Designing a minibinder against a DUF1659 domain-containing protein

The target is a DUF1659 domain-containing protein from unclassified Candidatus Arthromitus, possibly a single domain of it. All structures and binding effects described here are computed, with nothing measured in the lab.

Target sequence: MGVSNLFNTQVITSTTLATSLVITFYTDNLDGTVRKFTRTIADIKSGLTNDILSAAARAVAELVDHTRYDVKLVTTNLIEDGVTD

The starting design, a 92-residue minibinder: DKSFAEKFKKFVEILEKFAKKSKSSKAKKAIKEFISSFKELLSSALSPKAAKETKDEVIKALEKNDDLSEDSIEKMIDLMIEELKEFLQKLD

Predicted complex (target, then binder):
């Protein structure tokens, strides 16, 4: 039992509107607390490879004091039902 | 712990390593031109009369100016990050 005929007649599209590279730096203090701060590189080109993103983040990490960091790719996407022009 | 000269050296080394591994000739060329612009920018800030400096000459100049204020170093870091941001906005 299914609704496959309904879903097969509908086109769902997704368009990336914005892409940001979010780099969070952490400093682990001796007393067990963690200080963190974030550098965000907003409005970068979409579709950049992970190799490019990782290299950019690693380069910034050499400039900023930290014990560790993480890297997030954040996108904003427009999701639309149906066929557009 | 690291001097700013060593931080700059590592920053450039990471980008140079990436340029060598890039599979796109356009990206490879863009990264090389970007690195060259960084070296020129930092050379001019350290020695306005110096023309186009190599990476090694910039590093030596940074080592000789080890009394740069913390504020000046932070401003240089901010400029370097902003240049990287603009590069990532324009990369083909």
């Amino acid at each position: 039992m299914g609704v496959s005929n309904l879903f097969n007649t509908q086109v769902i599209t997704s368009t990336t509107l914005a892409t940001s590279l979010v780099i969070t730096f952490y400093t682990d203090n001796l007393d067990g607390t963690v200080r963190k701060f974030t550098r965000t590189i907003a409005d970068i080109k979409s579709g950049l490879t992970n190799d490019i993103l990782s290299a950019a983040a690693r380069a910034v990490a050499e400039l900023v004091d930290h014990t560790r960091y993480d890297v997030k790719l954040v996108t904003t996407n427009l999701i639309e039902d149906g066929v557009t022009d | 712990d690291k001097s700013f000269a060593e931080k700059f050296k590592k920053f450039v080394e990471i980008l140079e390593k990436f340029a060598k591994k890039s599979k796109s000739s356009k990206a490879k060329k863009a990264i090389k031109e970007f690195i060259s612009s960084f070296k020129e920018l930092l050379s001019s800030a350290l020695s306005p009369k110096a023309a186009k400096e190599t990476k090694d000459e910039v590093i030596k100049a940074l080592e000789k100016n080890d009394d740069l204020s913390e504020d000046s170093i932070e401003k240089m870091i901010d400029l370097m990050i902003e240049e990287l941001k603009e590069f990532l906005q324009k990369l083909d």

The binder sits on the target mainly through helices 1 and 4. From helix 1, F11, I14 and F18 lie along a target helix, covering D51, I52, A55, A59 and L63. Nearby, binder K2 and K7 form salt bridges with target E62 and D65, respectively. From helix 4, I77 and M80 meet target L63, and L84 meets target A56. Binder D78, I81 and K85 face a target strand carrying R39 and I41, while L88 lies among target I41, I44, L48 and A56. The binder's tail reaches target K45 through L91 and D92.

Each mutant is made from, and compared with, the best design so far, which I call the template.

1. D78Y is predicted to weaken binding. The aspartate in helix 4 forms a salt bridge with target R39, and with tyrosine there the binder cannot be placed reliably. Losing the charge pair is a plausible cause, though the bulky ring could also contribute. The starting design remains the template.

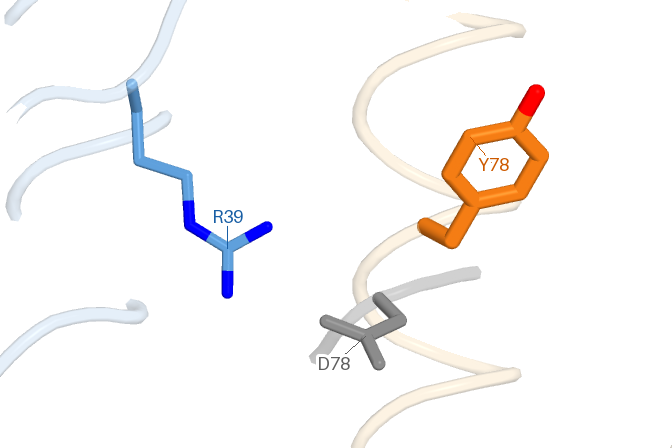
D78Y beside target R39, with the old side chain in gray, the new one in orange and target residues in blue. Here and below, any dashes link polar atoms that lie close in one sampled model; the discussion ignores those that don't recur across predictions.

2. K10A leaves predicted binding about the same. The lysine in helix 1 rests against target E62 without forming a salt bridge, and alanine keeps that contact. The long, charged side chain seems to add little here, and the change is not kept.

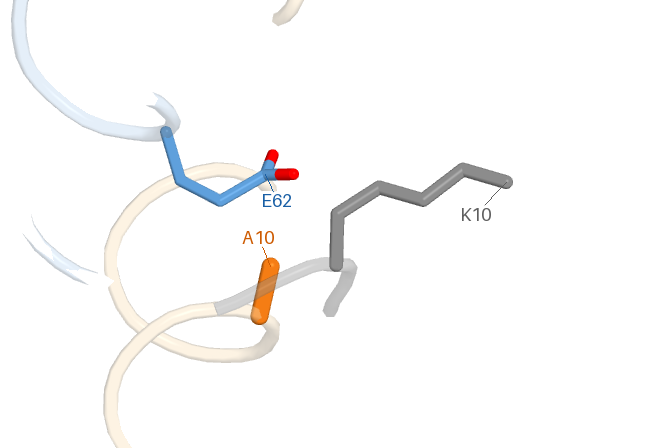
K10A and target E62.

3. With L88W, the modelled interaction gets much weaker. Leucine, late in helix 4, fits among target I41, I44, L48 and A56, whereas the mutant has no dependable binding arrangement. Tryptophan is hydrophobic too, but probably too large for this space. L88 stays.

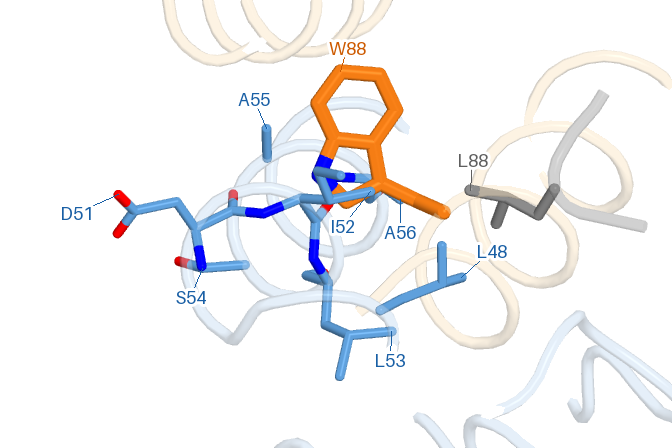
L88W laid onto the template's pose, with target residues including L48, I52, A55 and A56.

4. K10T makes no appreciable difference to the modelled interaction. Threonine touches target E62, as lysine and alanine do, which again suggests that this contact does not depend on a positive charge. The template keeps its lysine.

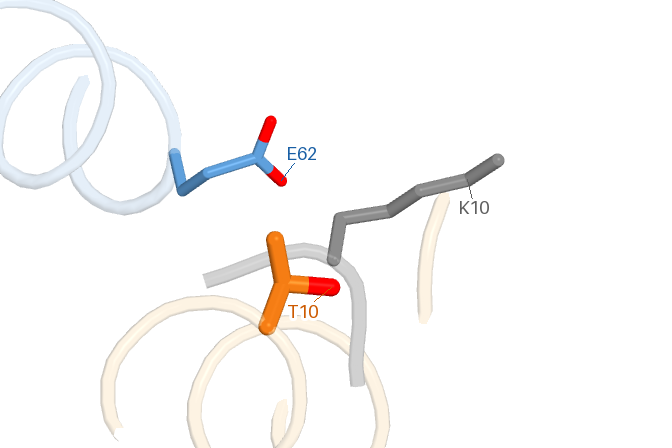
K10T next to target E62.

5. F18I is predicted to boost binding greatly. The phenylalanine in helix 1 lies against target D51, I52 and A55. Isoleucine keeps the nonpolar partners, I52 and A55, and drops the contact with D51. A compact aliphatic group may fit this part of the target helix better than a broad ring that reaches a charged residue. This mutant becomes the template.

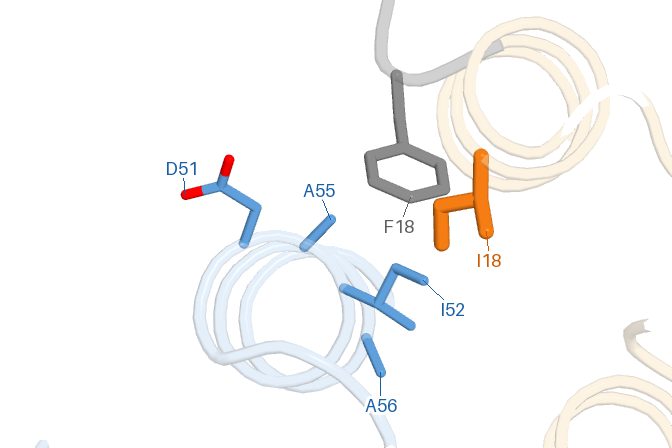
F18I with target D51, I52, A55 and A56.

6. F11L is predicted to diminish binding sharply. The ring in helix 1 spans target A59 and L63, but leucine reaches only A59. Other contacts shift too: binder F4 and F38 now meet target L63 and binder I77 meets target R39, while binder I18 and K85 lose target I52 and I41, respectively. The ring's reach seems to help seat the whole binder, and F11 is retained.

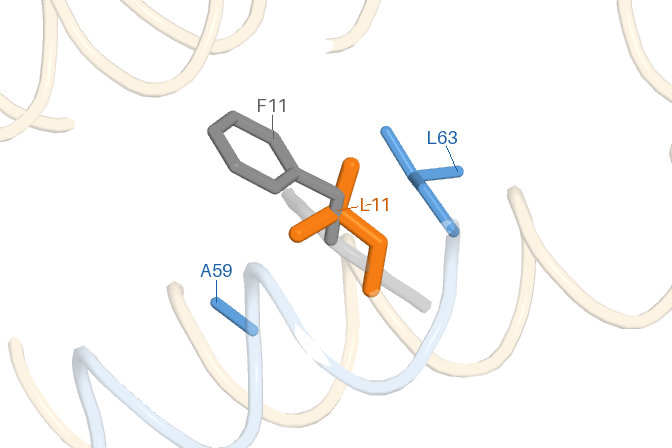
F11L with target A59 and L63.

7. For L88P, the modelled interaction gets far weaker. In the current template, leucine contacts target I44, L48 and A56, and with proline no trustworthy pose emerges. Proline offers less hydrophobic reach and lacks the backbone NH that a helix uses for hydrogen bonding, so both packing and helix 4 may suffer. The change is dropped.

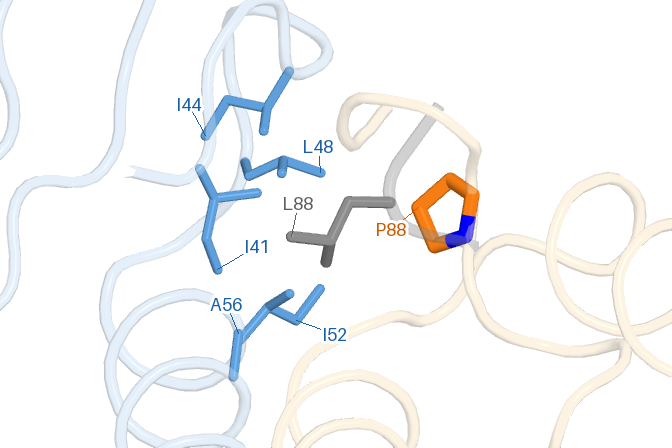
L88P overlaid on the template's pose, among target I41, I44, L48, I52 and A56.

8. L88H is predicted to weaken binding severely. Leucine's packing against target I44, L48 and A56 gives way to an uncertain placement of the binder. A polar ring is probably a poor match for this greasy patch. Together with the tryptophan and proline results, this suggests that the site favors both leucine's shape and its hydrophobicity, and the template keeps it.

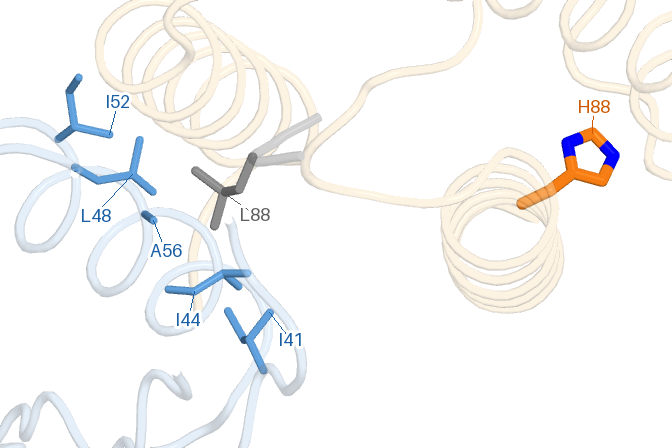
L88H superimposed on the template's pose, with target I41, I44, L48, I52 and A56.

9. K10P is predicted to diminish binding. Proline still touches target E62, as lysine does, so the contacts do not explain the loss. Since alanine and threonine are tolerated, the likely cause is proline's disturbance of the helix 1 backbone. The template is unchanged.

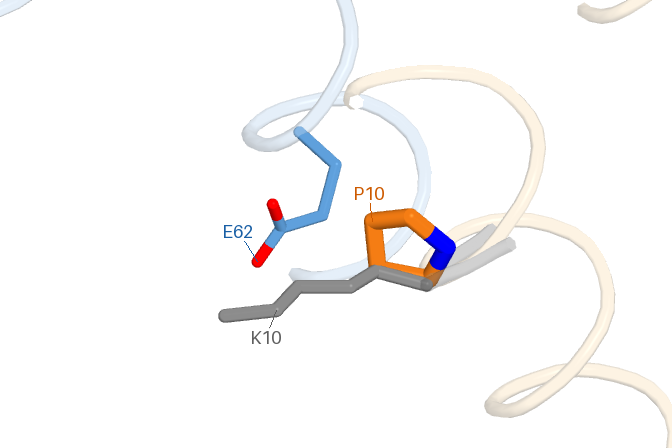
K10P beside target E62.

10. With K2R, the modelled interaction gets stronger. Either side chain reaches from the binder's N-terminal loop to form a salt bridge with target E62, so no new partner accounts for the gain. Arginine's flat guanidinium group may simply pair with the carboxylate in a better geometry. R2 joins I18 in the template.

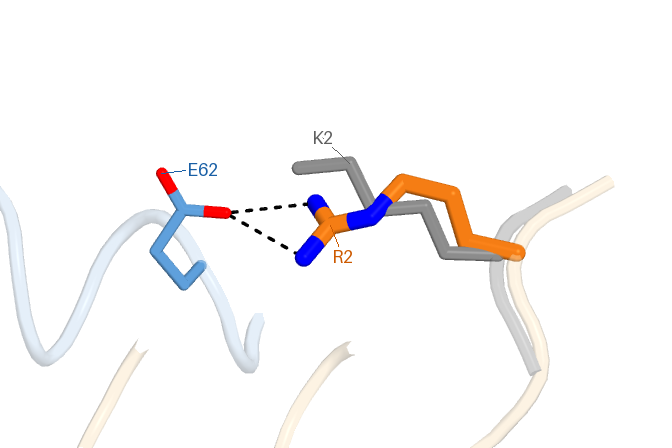
K2R and target E62.

11. Q89K has essentially no effect on predicted binding. The glutamine in helix 4 hydrogen-bonds to the backbone of target D43, while lysine just leans against that residue. The hydrogen bond may be worth little, or the new contact may make up for it. Q89 stays.

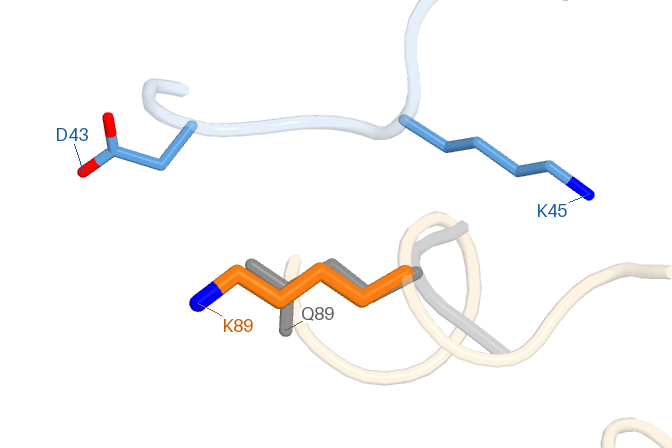
Q89K with target D43 and K45.

12. K85G is predicted to strengthen binding. The lysine in helix 4 lies against target I41 and A42. Glycine only grazes the target from I41 to I44, but binder I81 gains a contact with target I41. Although glycine usually costs helix stability, removing the long side chain may let helix 4 settle better against the strand. G85 is carried forward.

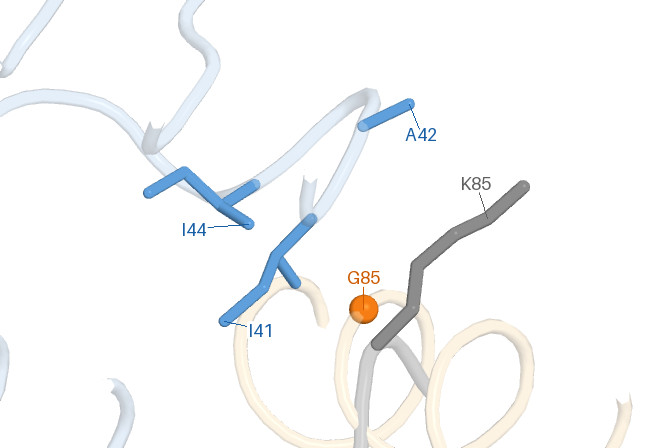
K85G with target I41, A42 and I44.

13. D92I is predicted to weaken binding greatly. In this template the binder's last residue only brushes target K45, yet with isoleucine there is no reliable model of the complex. So faint a contact does not explain so large a loss, though an acidic residue may suit the surroundings of that lysine better than a hydrophobic one. D92 is kept.

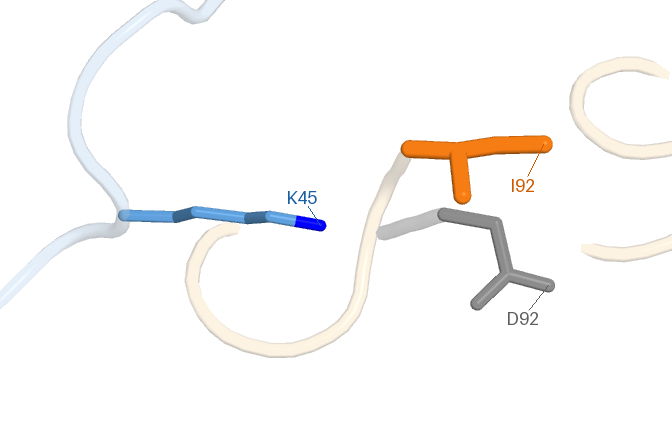
D92I near target K45.

14. K17E is predicted to boost binding. The lysine in helix 1 has no consistent partner on the target, whereas glutamate forms a salt bridge with target R58, the likely source of the gain. Binder I18 also picks up target A56. In exchange, binder K21 goes from a salt bridge to simple packing with target D51, and binder L91 loses target L48 and I52. E17 enters the template.

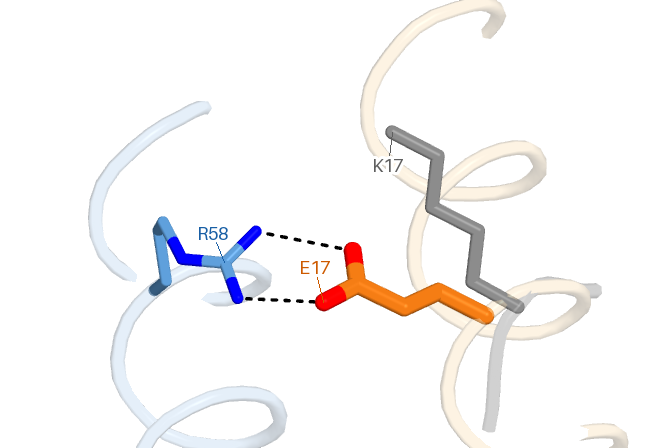
K17E and target R58.

15. Q89K, made on the updated template, leaves the modelled interaction about as strong as before. This time lysine both touches target D43 and forms a salt bridge with it, replacing glutamine's hydrogen bond to the backbone. Trading one polar interaction for another appears to bring no net benefit, and the change is not adopted.

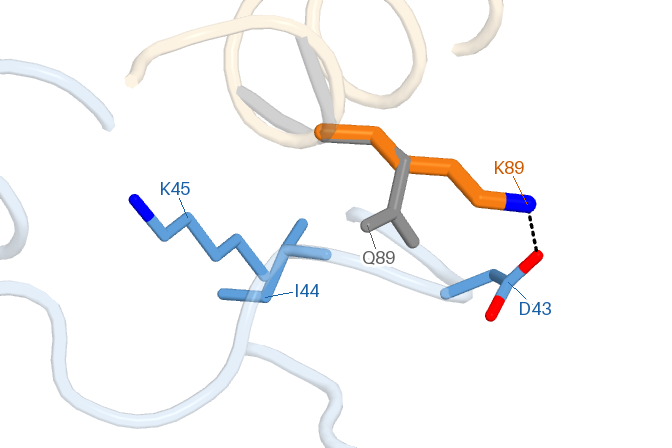
Q89K with target D43, I44 and K45.

16. With I81T, predicted binding holds roughly steady. The isoleucine in helix 4 contacts target R39, I41 and V60. Threonine keeps only I41, while binder I77 takes up the contact with target R39. That compensation may be why a smaller, more polar residue is tolerated. The template retains I81.

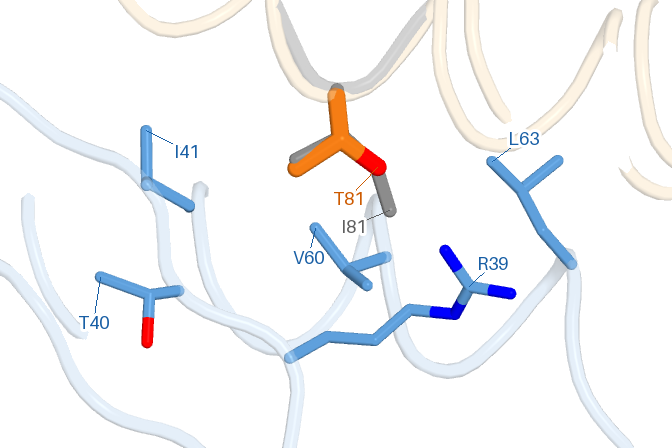
I81T with target R39, T40, I41, V60 and L63.

17. L91R is predicted to diminish binding substantially. In the binder's tail, the backbone of L91 hydrogen-bonds to target K45, but arginine makes no lasting contact with the target. The backbone of binder F87 takes over that bond, binder K7 pairs with target D65, and binder L88 touches target I41. Meanwhile, binder K21, I81 and Q89 lose their contacts with target D51, I41 and D43, respectively. A positive charge near target K45 may push the tail away and shift the interface. L91 stays.

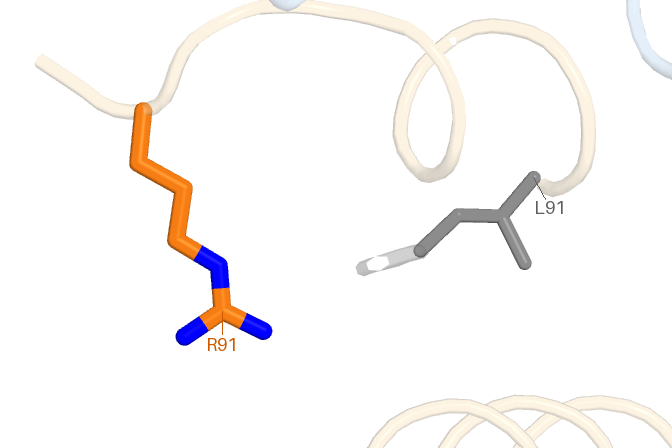
L91R with the old binder laid onto the new pose, and no target residue close enough to draw.

18. D56E is predicted to leave binding about where it is. This position is in binder helix 3, and neither aspartate nor glutamate makes a persistent contact with the target. A neutral result fits a conservative change away from the interface, and it is not kept.

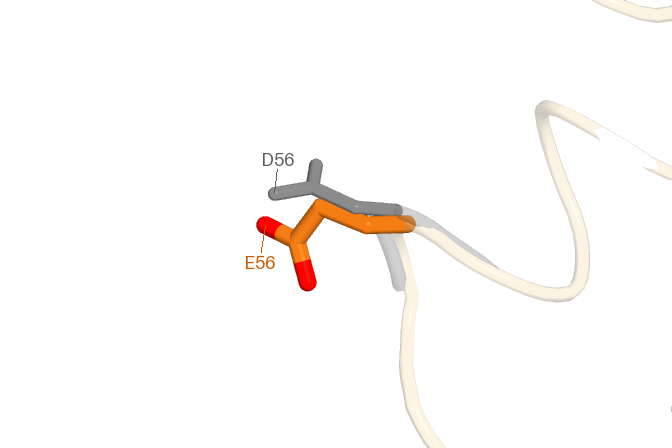
D56E, with no target residue near enough to be shown.

The best design overall is K2R/K17E/F18I/K85G. It is predicted to bind far more strongly than the starting design, and its interface is modelled with confidence.

Final sequence: DRSFAEKFKKFVEILEEIAKKSKSSKAKKAIKEFISSFKELLSSALSPKAAKETKDEVIKALEKNDDLSEDSIEKMIDLMIEELGEFLQKLD

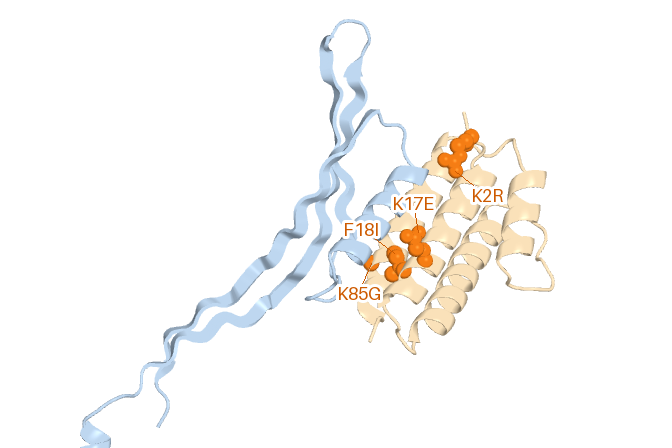
The whole final complex, with the target in pale blue, the binder in pale orange and the changes K2R/K17E/F18I/K85G as orange spheres.

The predictions favor a binder that covers the nonpolar face of the target helix, from I52 to L63, with carefully sized side chains. On the binder, that means an aromatic ring at position 11, a compact isoleucine at 18, and leucine at 88 against target I44 and L48. Binder I14, I77, M80 and L84 complete this surface, although they are not varied here. Facing the target strand, glycine is favored over lysine at binder position 85, and position 81 accepts isoleucine or threonine.

Around that core, the predictions favor complementary charges: binder R2 for target E62, binder E17 for target R58 and binder D78 for target R39. They also favor keeping the tail's L91 and D92 near target K45, while binder positions 10, 56 and 89 allow some variation. The changes to avoid in the binder are proline in the contacting helices, a bulky or polar ring at 88, shrinking F11 to leucine, tyrosine in place of the acid at 78, a positive charge at 91 and a hydrophobic residue at 92.